The target is a CBS domain-containing protein from Microvirga.

Target sequence: MLIERMMPIVQRRLVSIQEDASLMAAAKLLAEGHINIVVIVASGGTMSGVLTKTDIVRQMGSCRGSSCTVPVSSVMTRDVTSCFTTDWLQDVWTSMTATGLLQFPVLGSRGEPLGVLYARDALQALLGEVRDEEQLLKDYVMSMGYR

Starting binder: NKKKKEILERLEELAEMLRKRIKFMYKLLESSGSSESSKELAEEVKEFEKSFEYTKKLIELFLKKR

Folding the sequences together gives this model.
Amino acid sequence: MLIERMMPIVQRRLVSIQEDASLMAAAKLLAEGHINIVVIVASGGTMSGVLTKTDIVRQMGSCRGSSCTVPVSSVMTRDVTSCFTTDWLQDVWTSMTATGLLQFPVLGSRGEPLGVLYARDALQALLGEVRDEEQLLKDYVMSMGYR
Amino acid sequence: NKKKKEILERLEELAEMLRKRIKFMYKLLESSGSSESSKELAEEVKEFEKSFEYTKKLIELFLKKR
């Protein structure tokens, strides 16, 4: 299936802040148990970077006093692996396994963040596809011997 | 007979895809440690394992009926 079919789930996963927000603001969002990634948005509406719980821990490990008050733009990951609504879910899953990244921002054609694809949500949709194929093959196998 | 061969091929392809996906998921679990994302991934692995076992049973039943 295309990522487009997952947009109701994907859009609900989006948590974003502006580039000039503090690292503390990002940390407070990530302290929520179900939020694993915060998307950083430039003033023009495009995604400029991301922060994860691991990024926060790394920054705090190197902190010399004022790191938690810096803007997120000074510490965010800028080289972001992302996907689009026109991508195939299986291809995005393959990329997740190859990179080890478990959350992919989903971008519009202008680079604006539309949502985030979480690996769990991707796997749940992929499992549904598996179960559909299993049912078709089961129906054939169970009907063998009577035709 | 051509249809039976096609169905067996689809069953075997599904089983192999499931085997590979489960293997990749375990590799991700090993690299992720015990984070909240790892717990969610572990739950999904169990569901794929159920499907894998079921698909293997379908192949076994197909071969008995063939």

All structures and binding outcomes here are computed predictions, not measurements.

## Round 1: Ser31 and Ser37

Replacing binder Ser31 with Lys and Ser37 with Asn improves predicted binding, and both enter the working design. On the first helix, Ser31 has no consistent partner, whereas the longer lysine just reaches the target loop around Gly100. On the second, Asn37 turns a glancing contact with target Asn36 into a hydrogen bond. Either could supply the gain.

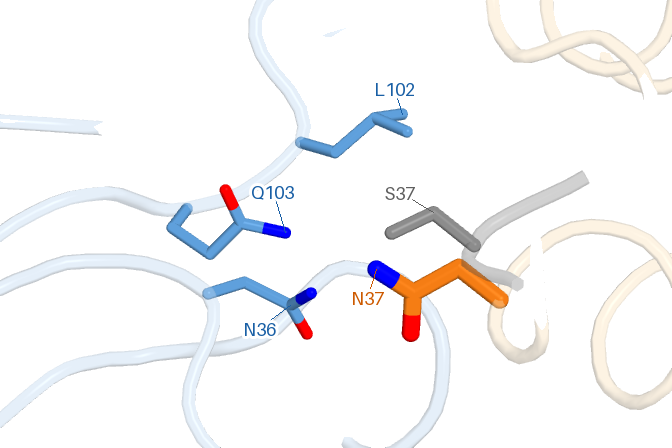
Ser37 to Asn beside target Asn36, Leu102 and Gln103, with the old side chain gray, the new one orange and target residues blue. Throughout, dashed lines are the polar contacts of just the one model drawn; the text follows the consensus of the predictions, so the two can differ.

## Round 2: Lys3 and Glu6

With Lys3 to Phe and Glu6 to Met, the design ranks lower. Phe3 lies against target Tyr140, as the lysine does, and position 6 stays off the interface. Binder Leu14 loses target Val130, and two charges are traded for hydrophobic groups that find no new partner, which may explain the cost.

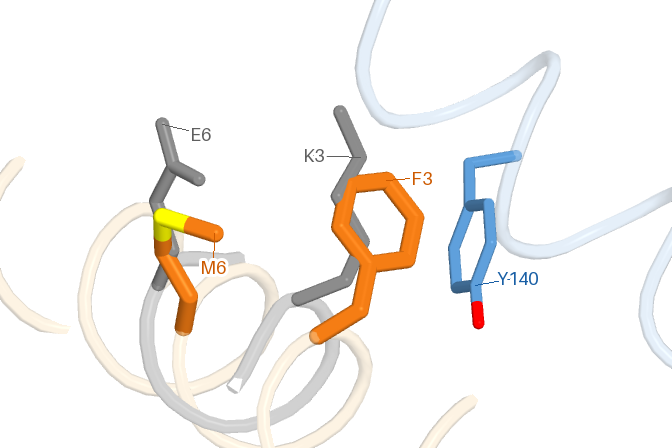
Lys3 to Phe and Glu6 to Met, with target Tyr140.

## Round 3: Leu28 and Glu40

Leu28 to Val and Glu40 to Leu rank far worse. Leu28 fits against target Trp93, Gly100 and Leu102, while the shorter valine meets only Thr97. Leu40 still touches target Arg120 but cannot keep the glutamate's salt bridge. Both losses probably matter.

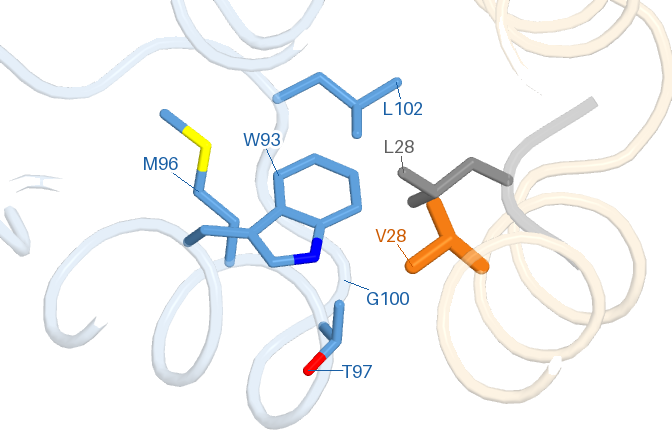
Leu28 to Val among target Trp93, Met96, Thr97, Gly100 and Leu102.

## Round 4: Arg21 and Asn37

The predicted effect of Arg21 to Glu with Asn37 to His is negative. Glu21 keeps a hydrogen bond to target Gln90 and adds one to Trp93, but gives up the arginine's contact with Leu126. His37 exchanges the bond to target Asn36 for contact with Leu102 and Tyr118. A carboxylate may be a poor fit in the largely hydrophobic surroundings of position 21.

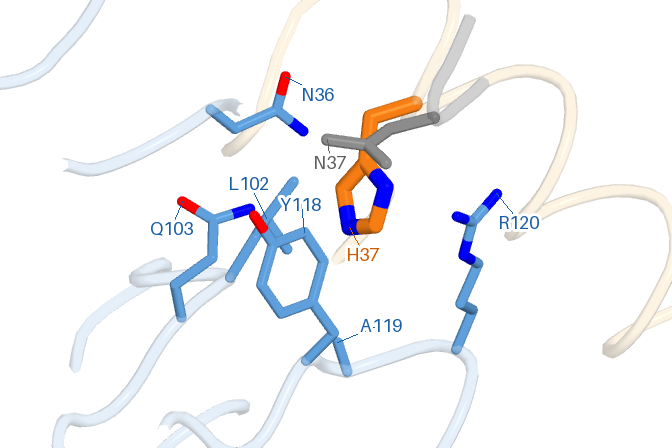
Asn37 to His near target Asn36, Leu102 and Tyr118.

## Round 5: Asn37 and Leu58

Predicted binding is greatly reduced by Asn37 to Glu and Leu58 to Val. Glu37 preserves the hydrogen bond to target Asn36, but Val58 loses the leucine's contact with target Lys138 and only grazes Met142. The binder moves, and its Ile7 leaves target Leu137. Shortening residue 58 could be responsible, although the added charge at 37 cannot be excluded.

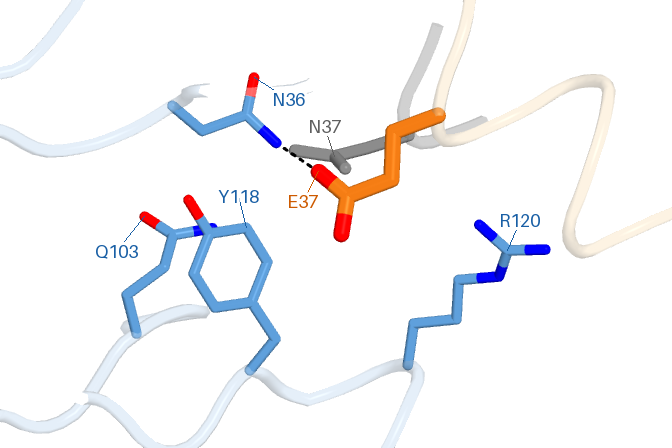
Asn37 to Glu near target Asn36, Gln103, Tyr118 and Arg120.

## Round 6: Lys4 and Thr55

Lys4 to Met together with Thr55 to Leu ranks far lower. In the working design, Lys4 rests on target Tyr140 and Thr55 donates a hydrogen bond to target Glu134, which leucine cannot do. The variant cannot be placed reliably on the target, so there are no new contacts to interpret.

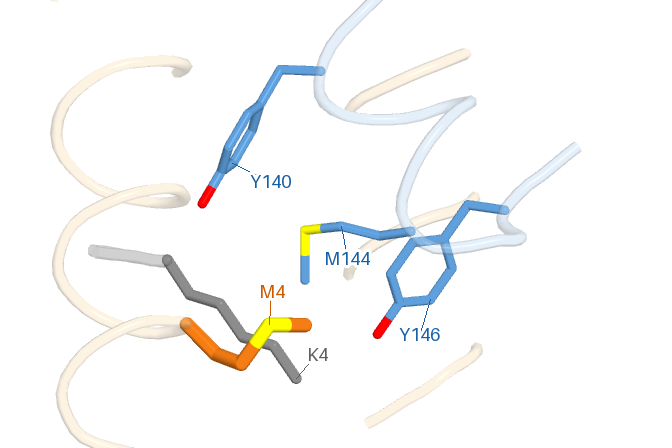
Lys4 to Met with target Tyr140, Met144 and Tyr146.

## Round 7: Arg21 and Phe24

Arg21 to Ile and Phe24 to Gln rank higher, and both join the working design. Ile21 gives up the hydrogen bond to target Gln90 but keeps contact with Leu126, a natural partner for an aliphatic side chain. Gln24 retains the phenylalanine's contact with target Thr97 and adds hydrogen bonds to Trp93 and Thr94.

The binder also resettles, bringing its Leu28 against target Met96 and Thr97 while its Leu14 and Leu18 leave target Val130. The gain plausibly comes from better matching of polar and nonpolar groups, but cannot be assigned to either replacement.

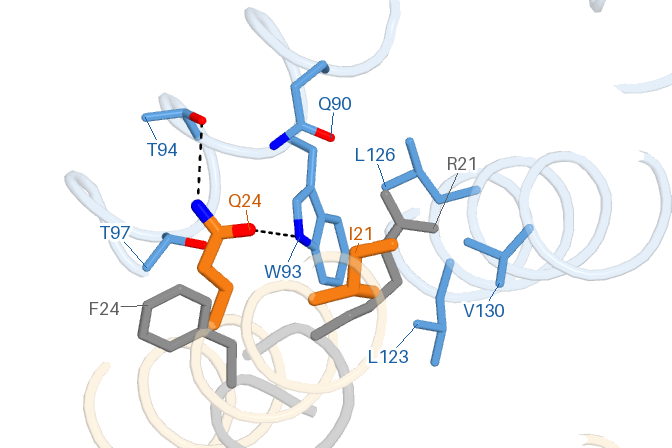
Arg21 to Ile and Phe24 to Gln, with target Gln90, Trp93, Thr94, Thr97 and Leu126.

## Round 8: Lys3 and Leu11

Combining Lys3 to Phe with Leu11 to Ala reduces predicted binding. Phe3 engages target Tyr140 and Met144, where the lysine now only skims Tyr140. Ala11, however, scarcely reaches target Leu137, which Leu11 covers. The extra aromatic contact apparently does not repay that loss, or a weakened contact between binder Ile59 and target Lys138.

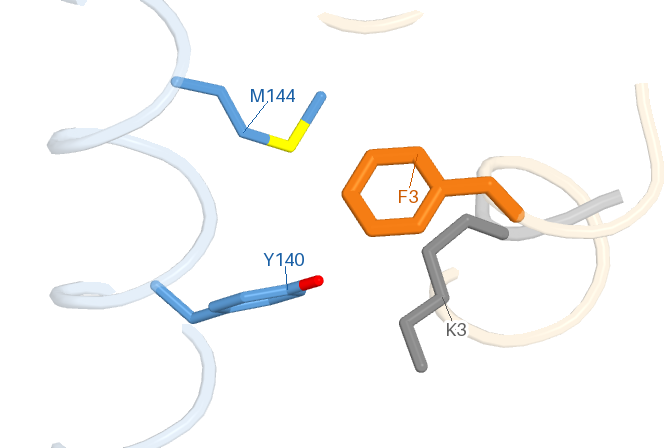
Lys3 to Phe beside target Tyr140 and Met144.

## Round 9: Ile7 and Phe48

The design ranks much worse with Ile7 to Val and Phe48 to Leu. Val7 keeps target Tyr140 but lets go of Val141. Phe48 spans target Leu127, Val130 and Arg131, of which leucine retains only Leu127. Both replacements stay hydrophobic, so size and shape seem to be the issue.

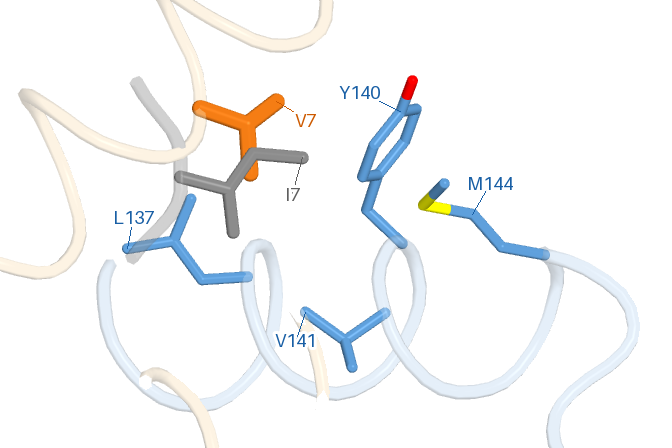
Ile7 to Val near target Leu137, Tyr140, Val141 and Met144.

## Round 10: Met25 and Glu44

Met25 to Gly and Glu44 to Leu leave predicted binding essentially unchanged, and neither is kept. Glycine forfeits most of the methionine's contact with target Trp93 and Leu123. Leu44 loses a salt bridge to target Arg120 and a hydrogen bond to Gln124, yet lies against both and reaches Leu123. In the repositioned complex, the leucine may compensate for the missing methionine.

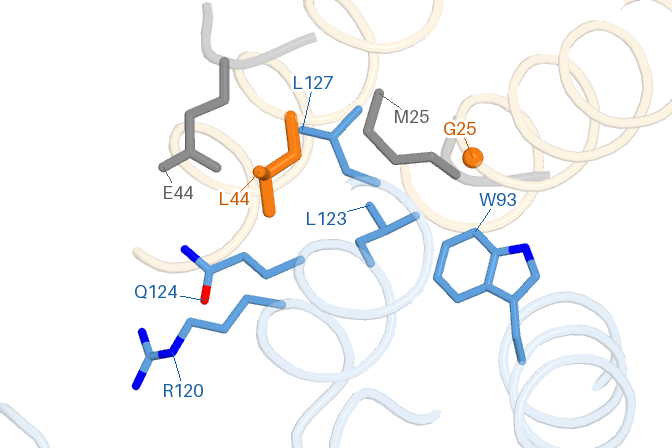
Glu44 to Leu and Met25 to Gly, with target Trp93, Arg120, Leu123 and Gln124.

## Round 11: Leu28 and Phe48

Pairing Leu28 to Val with Phe48 to Leu has a strongly negative predicted effect. Val28 keeps only Thr97 of the target patch running from Trp93 to Leu102, Leu48 keeps only target Leu127, and the binder moves. Each replacement has now appeared in large losses with different partners, suggesting that both sites need their bulk, though neither is tested alone.

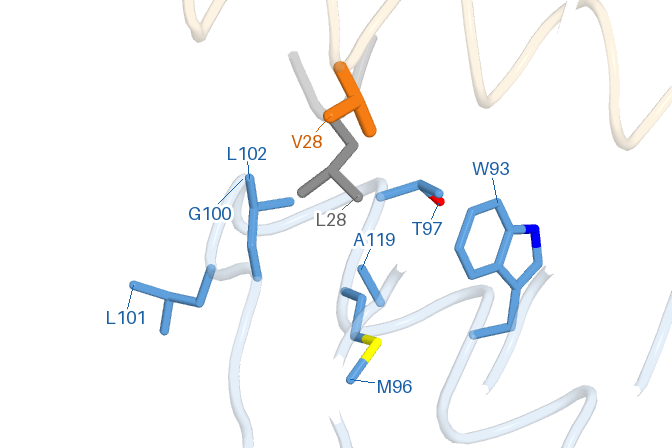
Leu28 to Val against target Trp93, Met96, Thr97, Gly100 and Leu102.

## Round 12: Leu11 and Leu18

Leu11 to Ala and Leu18 to Arg rank lower. Alanine again leaves target Leu137 largely uncovered. Leu18 only brushes target Leu127, and arginine extends loosely toward Val130 and Glu134 without forming a salt bridge. As in round 8, the truncation at 11 is a likely contributor.

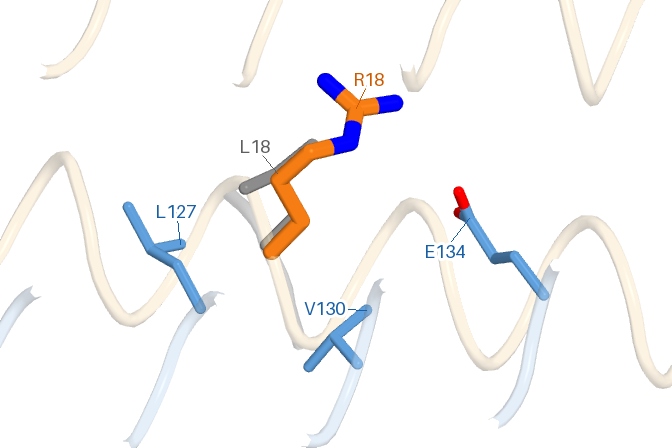
Leu18 to Arg near target Leu127, Val130 and Glu134.

## Round 13: Met25 and Thr55

Predicted binding is reduced with Met25 to Leu and Thr55 to Ile. Leu25 keeps the methionine's partners, target Trp93 and Leu123. Thr55 touches target Glu134 and Lys138, but isoleucine keeps only Glu134, and the binder shifts. Since position 25 tolerates glycine in round 10, suspicion leans toward the nonpolar group placed beside these charged residues.

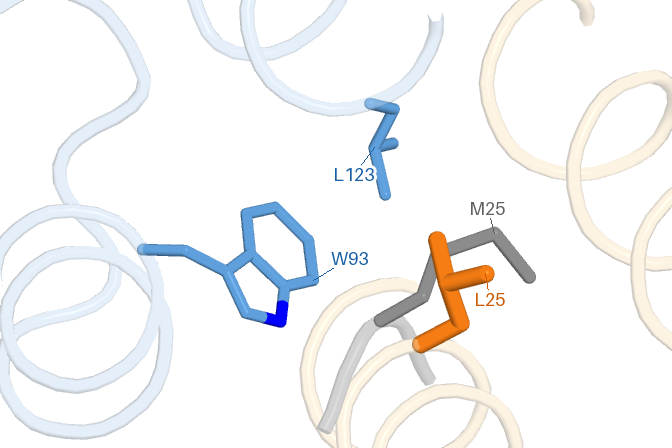
Met25 to Leu with target Trp93 and Leu123.

## Round 14: Phe52 and Leu63

Phe52 to Ile with Leu63 to Met ranks worse. Phe52 lies across target Val130 and Glu134, and Leu63 meets target Val141. Neither new side chain holds a lasting contact, so the drop probably reflects lost packing along the second helix.

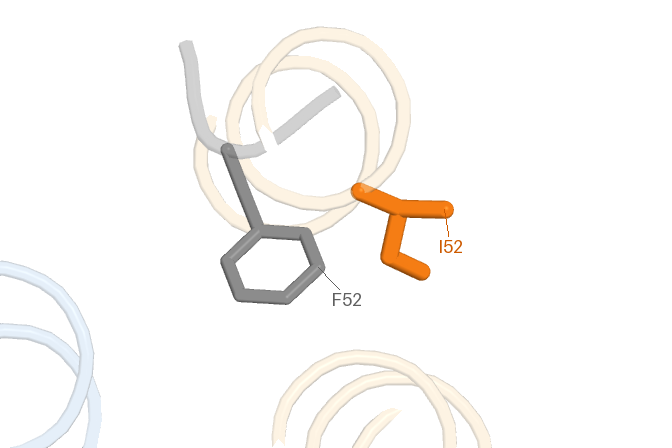
Phe52 to Ile, with the old binder overlaid on the new pose and no target residue close enough to draw.

## Round 15: Lys4 and Ser51

Lys4 to Ala and Ser51 to Asn make little difference to the ranking and are not adopted. Position 4 is off the interface before and after, and both residues at 51 merely graze target Glu134. These sites appear peripheral in the current arrangement.

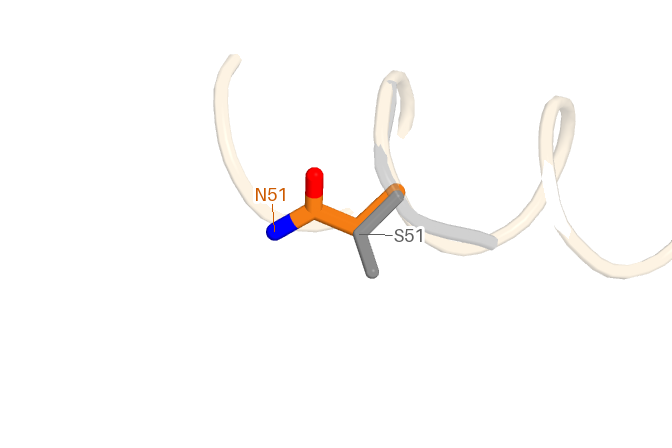
Ser51 to Asn, with no target residue close enough to draw.

## Round 16: Phe52 and Thr55

For Phe52 to Tyr and Thr55 to Val, the predicted effect is negative. As the binder repositions, Tyr52 loses the phenylalanine's hold on target Val130 and Glu134, while Val55 leaves target Lys138 and scarcely meets Glu134. Shapes change little, so adding a hydroxyl at 52 or removing one at 55 may be what disturbs the fit.

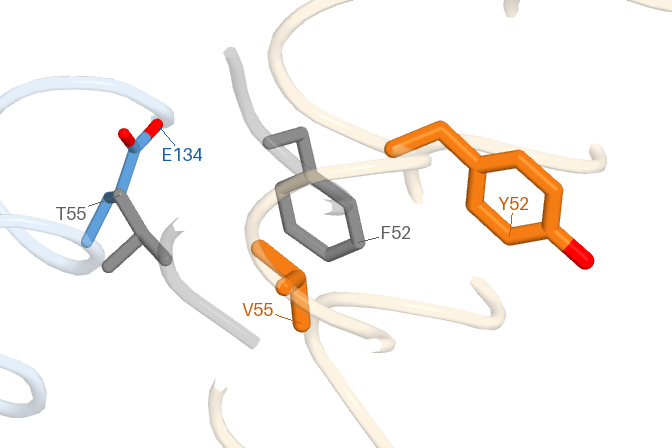
Thr55 to Val and Phe52 to Tyr near target Glu134, with the old binder overlaid on the new pose.

## Round 17: Ile21 and Arg66

With Ile21 to Tyr and Arg66 to Met, predicted binding stays about level, so the working design stands. Tyr21 extends the isoleucine's contact with target Leu126 to Leu127 and Val130. Met66 finds target Met144, where the terminal arginine has no regular partner. Binder Gln24 loses its hydrogen bond to target Thr94, perhaps offsetting the added packing.

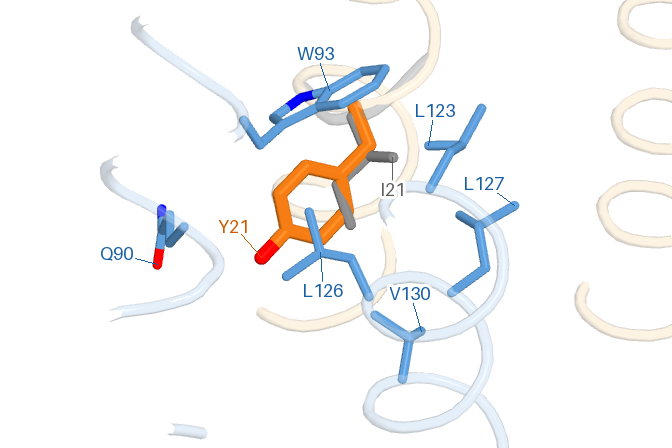
Ile21 to Tyr near target Trp93, Leu126, Leu127 and Val130.

## Round 18: Glu44 and Leu63

Glu44 to His and Leu63 to Gln rank lower. His44 touches target Leu123 but loses the glutamate's links to Arg120 and Gln124. Gln63 releases target Val141, and the binder moves. Leucine is tolerated at 44 in round 10, so the lost salt bridge alone seems an incomplete explanation, and the lost hydrophobic contact at 63 may contribute.

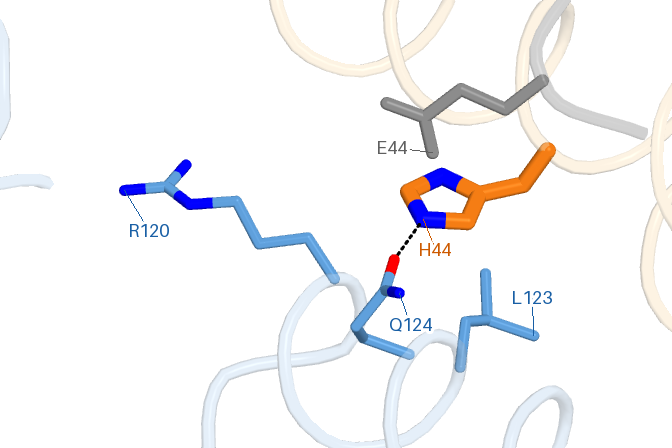
Glu44 to His with target Arg120, Leu123 and Gln124.

## What the predictions favor

The best design is the one from round 7, carrying Arg21 to Ile, Phe24 to Gln, Ser31 to Lys and Ser37 to Asn. It ranks far above the start, with a confidently predicted interface.

Final binder: NKKKKEILERLEELAEMLRKIIKQMYKLLEKSGSSENSKELAEEVKEFEKSFEYTKKLIELFLKKR

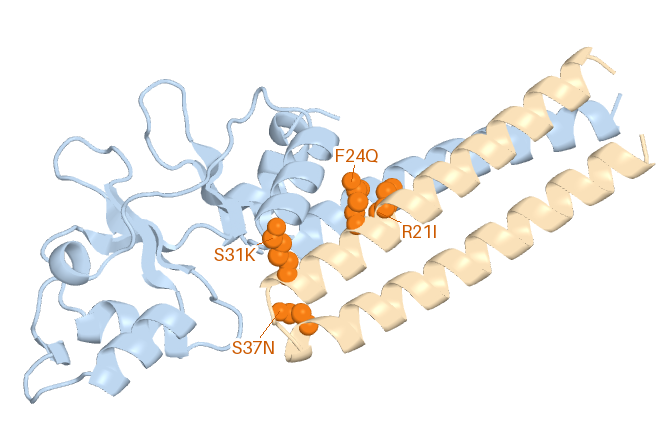
The final complex, with the target pale blue, the binder pale orange and side chains that differ from the start as orange spheres.

Because replacements come in pairs, preferences at single positions are inferences. The predictions most clearly favor full-sized hydrophobic side chains at binder Leu28, against target Trp93 and the Gly100 loop, and at Phe48, across target Leu127, Val130 and Arg131. Binder Ile7, Leu11, Phe52 and Leu63 extend that packing along the target helix from Val130 to Val141. Position 21 suits isoleucine or tyrosine against target Leu126.

Polar groups are favored where they have partners: binder Gln24 with target Trp93 and Thr94, Lys31 with the backbone of target Ala98, Arg10 with target Glu133, and Glu40 with target Arg120. Binder Glu44 also pairs with that arginine, though it appears more replaceable. Asn37 is retained, but its early hydrogen bond does not persist in the final model.

The predictions argue against shrinking the hydrophobic anchors and against a purely aliphatic residue at binder position 55, where threonine sits beside target Glu134 and Lys138. Extra hydrophobic bulk at the binder's ends brings no predicted gain in the pairs tried.